Researcher: The nanobody covers a mostly helical surface, with adjoining loops, on a DUF1870 domain-containing protein from Enterobacterales.

The target is: MNNFELKQLRKLLFLSPSEAAEEIGNVETRTWQRWEKGERAIPLDVISKIQMLALTRQERLSVEPDSNDYNYQYIELFDDFINVSGVKSIVKWRLAQSVAAQLLLERESEAWRMEEIIQDEG

The starting binder is: DVQLVESGGGLVQAGGSLRLSCAASGFTVGYAAMYWGRQAPGKGREWVSFIAKKGGRTAYASSVKGRFTISRDNAKNTLYLQMNNLKPEDTALYYCAKLFPGSLFDWDSWGQGTQVTVSS

The predicted pose of the binder on its target:
């Protein structure tokens, strides 16, 4: 994995440089940015973590349409993600956003924002 | 519930081979994406081998590609890792894991691991 690939995988996972630095790298944002610029070698554990997240995303996209697992929601705010899911993880929140965004037009999902759906029924 | 039990670890000389097994219960291995990970002493955890659900597409970390082979046997509900040409740097606790295709809230399940020690 080179610096260009690291940057593109971070973007695909909907992570900001600061979120990736904290959640994947356990480093300051500047260190992460140096990895993306090719100024420093990317540690093997960081490479392993981001590759596994990308593979996880790929598997989430292949969930069958008729299962309970198909109903993805784009949850804009992290606090709302925690309230709905019980999961306090920036990485899992952003992964869920990335999957939901991909599936909107492909799966005709209308459940992007539960509050908006409820409020619009008038 | 999902349970994963690894076995087949042990002490082996460099250049040798070992096959790890992961006995699964609570799901069918053929319908799940699964992987092997490892944690070496003094190092972080890393994935080493991955197999997709249905169709069985595989992927490998660069450090093990060409030496390790992931496979599964649906009749025995078991995941395998064939490790050839072992090196001392392969010494680690090896664990298998299931990726849930699940709802937004279901995430990985993994076993407790089996120790592999490679002597020079």
């Amino acid at each position: 994995m080179n610096n260009f690939e690291l940057k593109q995988l971070r973007k695909l996972l909907f992570l900001s440089p600061s979120e990736a630095a904290e959640e994947i790298g356990n480093v300051e944002t500047r260190t992460w940015q140096r990895w993306e610029k090719g100024e420093r070698a990317i540690p093997l554990d960081v490479i392993s973590k981001i590759q596994m997240l990308a593979l996880t995303r790929q598997e989430r996209l292949s969930v069958e349409p008729d299962s309970n697992d198909y109903n993805y929601q784009y949850i804009e705010l992290f606090d709302d993600f925690i309230n709905v899911s019980g999961v306090k993880s920036i990485v899992k929140w952003r992964l869920a956003q990335s999957v939901a965004a991909q599936l909107l037009l492909e799966r005709e999902s209308e459940a992007w924002r539960m509050e908006e759906i409820i409020q619009d029924e008038g | 519930d999902v349970q994963l039990v690894e076995s087949g670890g042990g002490l082996v000389q460099a250049g040798g081979s070992l096959r790890l097994s992961c006995a699964a219960s609570g799901f069918t291995v053929g319908y799940a994406a699964m992987y092997w990970g490892r944690q070496a002493p003094g190092k972080g955890r890393e994935w080493v081998s991955f197999i997709a659900k249905k169709g069985g597409r595989t992927a490998y970390a660069s450090s093990v590609k060409g030496r390790f082979t992931i496979s599964r046997d649906n009749a025995k509900n078991t995941l395998y890792l064939q490790m050839n040409n072992l090196k001392p740097e392969d010494t680690a606790l090896y664990y298998c894991a299931k990726l849930f295709p699940g709802s937004l809230f279901d995430w990985d399940s993994w076993g407790q691991g089996t120790q592999v020690t490679v002597s020079s």

Modeller: All structures and outcomes here are computed, not measured. Numbering runs sequentially along each chain, without an antibody scheme. Each variant is built on and compared with the best design so far, the reference.

Researcher: What does Y35G+P101L+G102L do?

Modeller: It is far inferior by the score. Binder Tyr35 in CDR1 normally rests against target Met52, while CDR3's Pro101 and Gly102 graze target Asp69. The variant cannot be placed reliably, so no single mutation can be blamed.

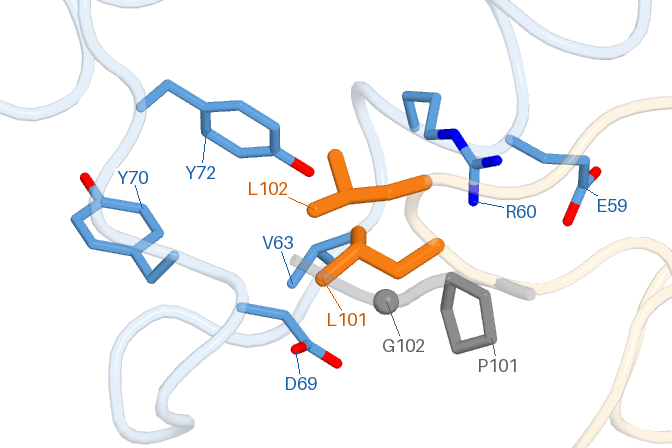
P101L and G102L are overlaid on the reference pose near target Val63 and Asp69, with old side chains gray, new ones orange and target residues blue. Dashes in these pictures mark polar contacts in a single prediction; the text goes by what most predictions agree on, which may be fewer bonds.

Researcher: And S103Y?

Modeller: The score ranks it inferior. Binder Ser103 has a backbone hydrogen bond to target Asp69. Tyrosine's bulk may disturb the loop, but there is no dependable pose to confirm that.

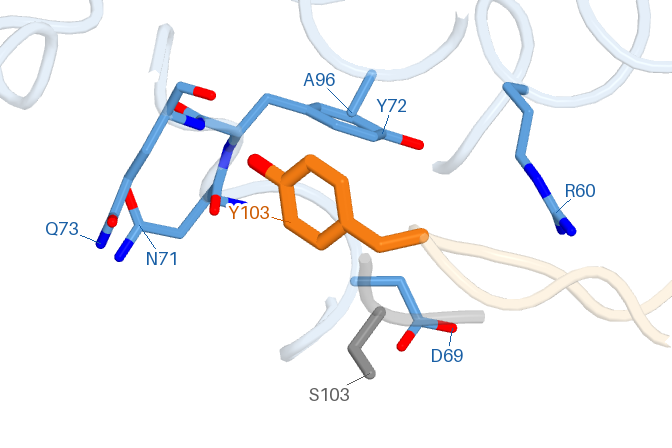
S103Y is overlaid on the reference pose near target Arg60 and Asp69.

Researcher: How about A33R+F50N+F100Y?

Modeller: Far inferior, with an uncertain pose. In the reference, binder Ala33 and Phe50 meet target Glu59, Phe50 also covers target Leu55, and binder Phe100 brushes target Arg60. Crowding or lost aromatic packing could be responsible.

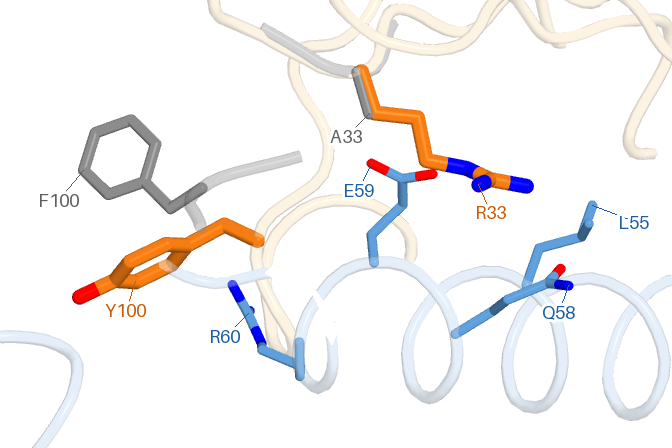
F100Y and A33R are overlaid on the reference pose near target Glu59 and Arg60.

Researcher: What happens with A33K+Y35D+P101L?

Modeller: This too is far inferior, and no convincing pose emerges. Lysine could in principle pair with target Glu59, but may not fit alanine's space, while aspartate puts a charge where tyrosine covered the target's nonpolar Met52.

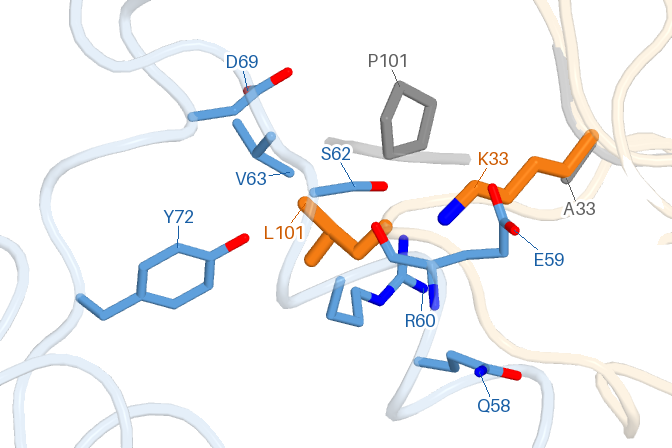
P101L and A33K are overlaid on the reference pose near target Glu59 and Asp69.

Researcher: And K53S+R57T, in CDR2?

Modeller: It is superior by the score and becomes the reference. Binder Lys53 hydrogen-bonded to target Ser62; Ser53 instead bonds to target Glu59 through both backbone and side chain, and binder Lys54 picks up the backbone of Ser62. Thr57 gives up only a glancing contact with target Gln58. A short hydroxyl plausibly suits the carboxylate, though neither mutation is isolated.

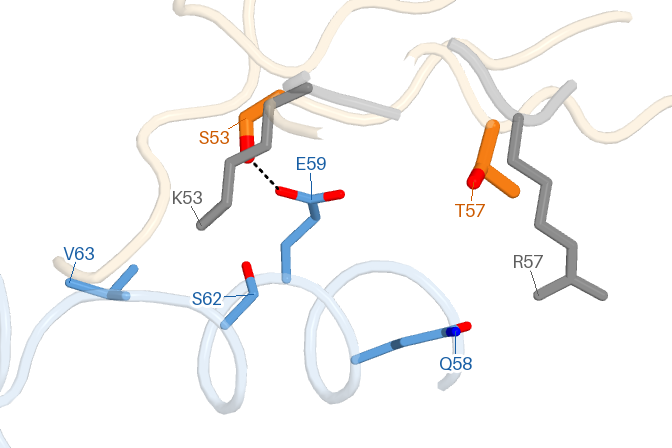
K53S and R57T are shown with target Gln58, Glu59 and Ser62.

Researcher: What about L99N+D106L+W107Q?

Modeller: The variant is far inferior, and its placement is unresolved. Binder Leu99 lay against target Thr56 and Glu59, and binder Trp107 against target Lys92, while binder Asp106 had no persistent partner. Polar amides may be poor substitutes for that packing.

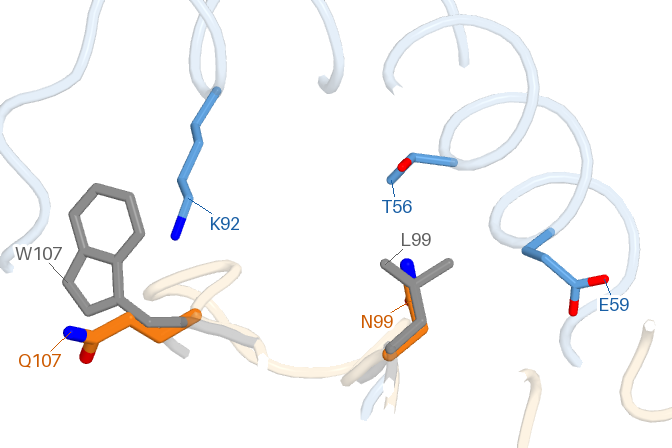
L99N and W107Q are overlaid on the reference pose near target Thr56, Glu59 and Lys92.

Researcher: And S53W+L99P?

Modeller: Far inferior by the score, without a trustworthy pose. Tryptophan removes the hydroxyl bonded to target Glu59, and proline replaces the leucine beside it while constraining the backbone. Either could matter.

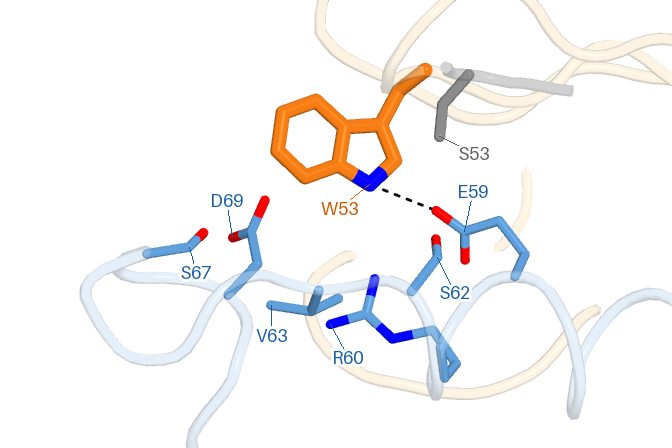
S53W is shown with target Glu59, Ser62 and Val63.

Researcher: How does G102S+F105N fare?

Modeller: About level, so the reference stays. Where glycine made only light contacts, binder Ser102 gains a backbone bond to target Arg60 and meets target Asp69. Binder Asn105 loses the ring's packing against target Phe81 and Ser85, although binder Leu104 takes up the latter. Gains and losses may cancel.

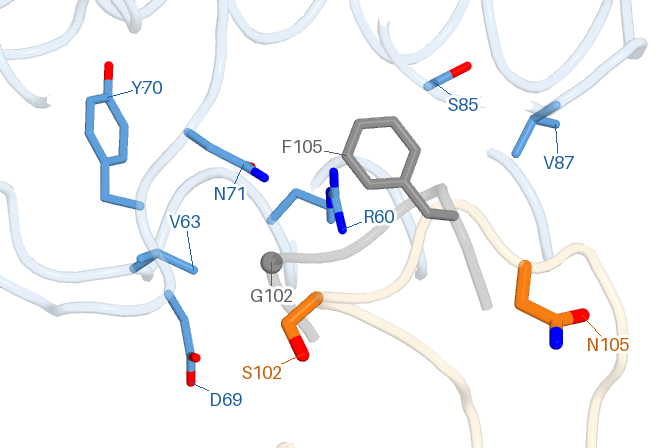
F105N and G102S are shown with target Arg60, Asp69, Ser85 and Val87.

Researcher: And S103Y+L104V?

Modeller: That pair is inferior. Both original residues only skimmed the target. Binder Tyr103 now reaches target Asn71 and Phe81, while Val104 holds no contact. The pose moves, adding a backbone bond to target Arg60 but separating binder Leu99 from target Glu59 and binder Phe105 from target Ser85, which may outweigh the gains.

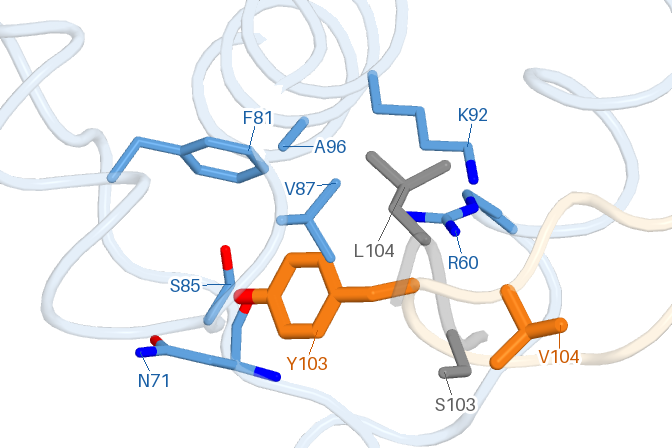
S103Y and L104V are shown with target Arg60, Asn71 and Phe81.

Researcher: What of F50N+D106F?

Modeller: It scores as far inferior and cannot be positioned with confidence. Binder Asp106 had no stable contact to lose, whereas binder Phe50 covered target Leu55 and Glu59. Both variants containing F50N fare badly, suggesting, without proving, that the ring matters.

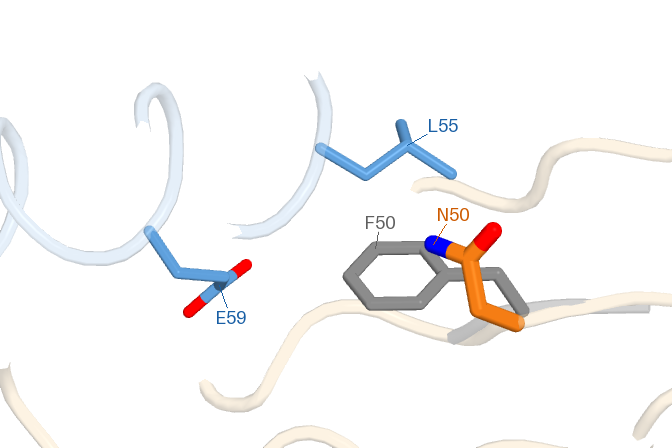
F50N is overlaid on the reference pose near target Leu55 and Glu59.

Researcher: And Y35I+G102D?

Modeller: Inferior by the score. Binder Ile35 still meets target Met52, and binder Asp102 swaps glycine's faint contacts for one with target Lys92. The binder shifts, losing its Lys54 salt bridge to target Glu64 and some packing against target Glu59 and Ser85, which probably accounts for the drop.

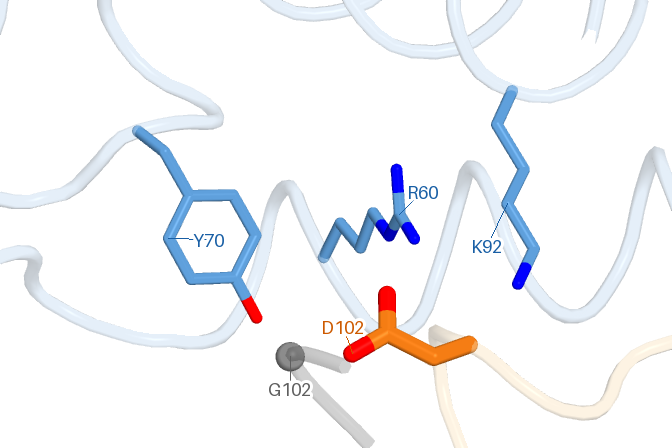
G102D is shown near target Arg60, Tyr70 and Lys92, with the old binder overlaid on the new pose.

Researcher: What does A52F do?

Modeller: It is superior and is carried forward. Binder Ala52 hardly reached target Glu59; phenylalanine lies across target Leu55, Gln58 and Glu59. The ring seems to fill spare room over the helix, where even polar side chains offer nonpolar stems. Binder Phe50, Phe105 and Trp107 also gain contacts with target Met52, Lys92 and Val91, respectively.

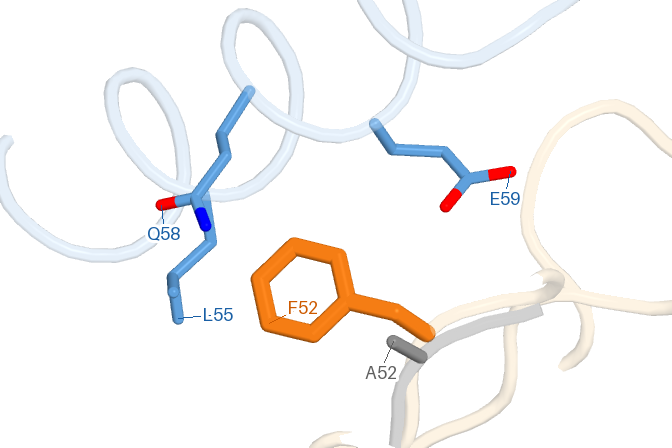
A52F is shown with target Leu55, Gln58 and Glu59.

Researcher: And T57R+G102H+F105A?

Modeller: The score is essentially unchanged, and the reference stands. Binder Arg57 and His102 merely graze target Gln58 and Asn71. Binder Ala105 keeps target Val87 but gives up target Asn71, Phe81, Ser85 and Lys92. The pose shifts and sheds further packing, so the contacts do not explain the tie.

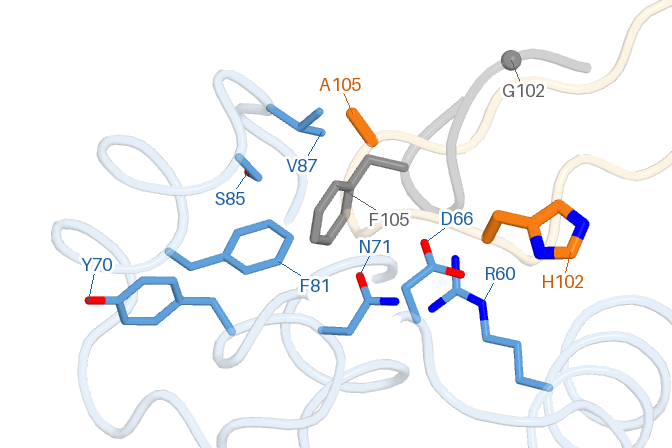
F105A and G102H are shown with target Asn71, Phe81 and Val87.

Researcher: What about G102H alone?

Modeller: Level again, and not kept. Unlike glycine, binder His102 leans on target Val63, and binder Ser103 gains a backbone bond to target Arg60. Packing lost by binder Phe100 and Phe105 may offset this.

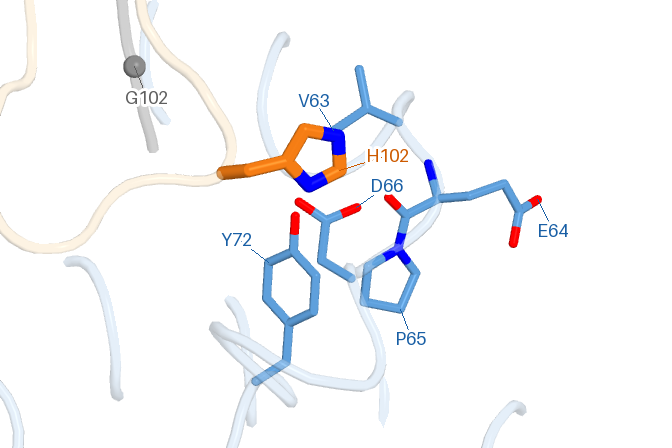
G102H is shown near target Val63, Glu64 and Asp66, with the old binder overlaid on the new pose.

Researcher: And T57K+F105A+W107S?

Modeller: It roughly ties with the reference, which stays. Binder Lys57 brushes target Gln58, and the broad packing of both aromatics, including tryptophan's against target Leu53 and Leu95, dwindles to light touches. Binder Pro101 gains a backbone bond to target Arg60 and binder Leu104 reaches target Phe81, so CDR3 may compensate.

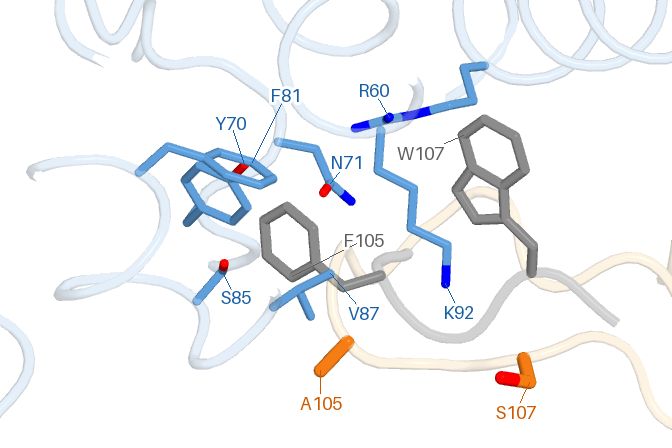
F105A and W107S are shown with target Ser85, Val87 and Lys92.

Researcher: How does G102H+F105A+D108F compare?

Modeller: It is superior by the score and becomes the reference. Two previously unengaged binder positions make contact: Phe108 with target Met52, and His102 with target Val63, Asp66 and, by hydrogen bond, the Glu64 backbone. Binder Ala105 retains target Val87 and its backbone bond to target Lys92. Neighbouring CDR3 residues gain contacts, though Phe100 loses packing. Covering methionine with a ring is a plausible reason, since the other mutations appeared in level variants, but D108F is never tested alone.

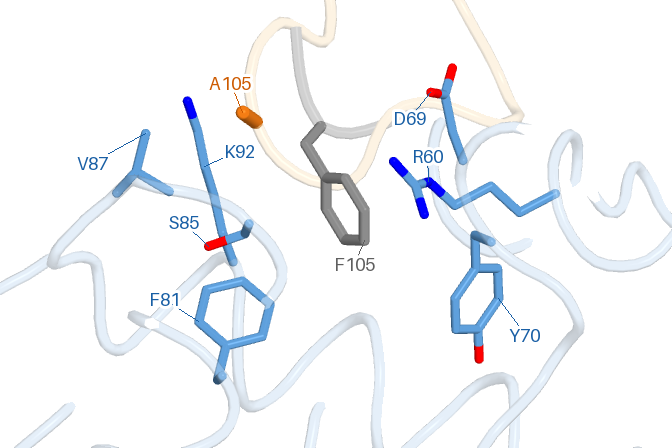
F105A is shown with target Phe81, Ser85, Val87 and Lys92.

Researcher: And Y31K?

Modeller: No appreciable change, so it is not adopted. Neither tyrosine nor lysine at this CDR1 position holds a target contact.

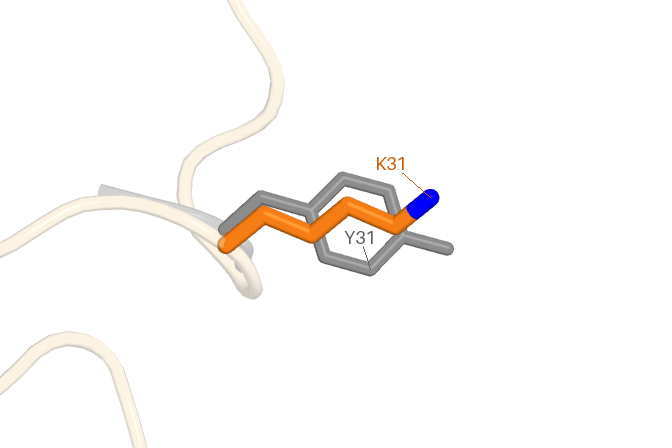
Y31K is shown with no target residue near enough to draw.

Researcher: What about Y35F+F52R?

Modeller: The score puts it inferior. Binder Phe35 keeps target Met52. Binder Arg52 forms a salt bridge with target Glu59 and bonds to the target's Gln58 backbone, but leaves target Leu55, while binder His102 loses target Glu64 and Asp66. The new polar contacts apparently do not repay those losses.

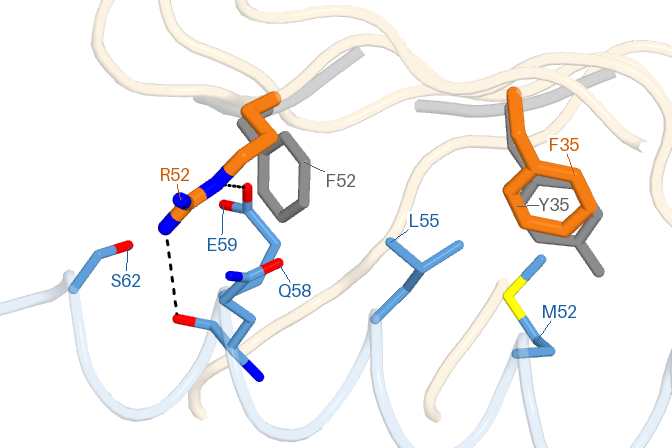
F52R and Y35F are shown with target Met52, Leu55, Gln58 and Glu59.

Researcher: Which design is best overall?

Modeller: The one carrying K53S+R57T, A52F and G102H+F105A+D108F. It is far superior to the start by the score, with a confidently predicted interface.

Its sequence is: DVQLVESGGGLVQAGGSLRLSCAASGFTVGYAAMYWGRQAPGKGREWVSFIFSKGGTTAYASSVKGRFTISRDNAKNTLYLQMNNLKPEDTALYYCAKLFPHSLADWFSWGQGTQVTVSS

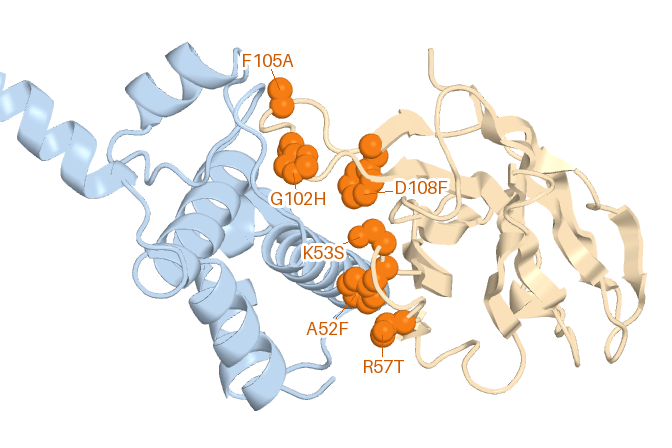
The final complex shows the target in pale blue, the binder in pale orange and side chains that differ from the start as orange spheres.

Researcher: So what does this target want from a binder?

Modeller: The predictions favor aromatic cover over target Met52 and Leu55, supplied by binder Tyr35, Phe50, Phe52, Phe108 and the unmutated framework Trp47. Around target Glu59, they favor the binder's small Ala33, hydrogen-bonding Ser53 and nonpolar Leu99. The target loop around Glu64 takes a positive charge from binder Lys54 and a hydrogen bond from binder His102, while the CDR3 backbone bonds to target Arg60 and Lys92.

Binder positions 31, 57 and 105 look tolerant, and even Trp107 is replaceable in one combination. The predictions argue against tyrosine at binder position 103 and, on evidence from combined mutations only, against replacing Tyr35, long charged residues at 33 or 52, tryptophan at 53, and giving up nonpolar packing at 50 or 99.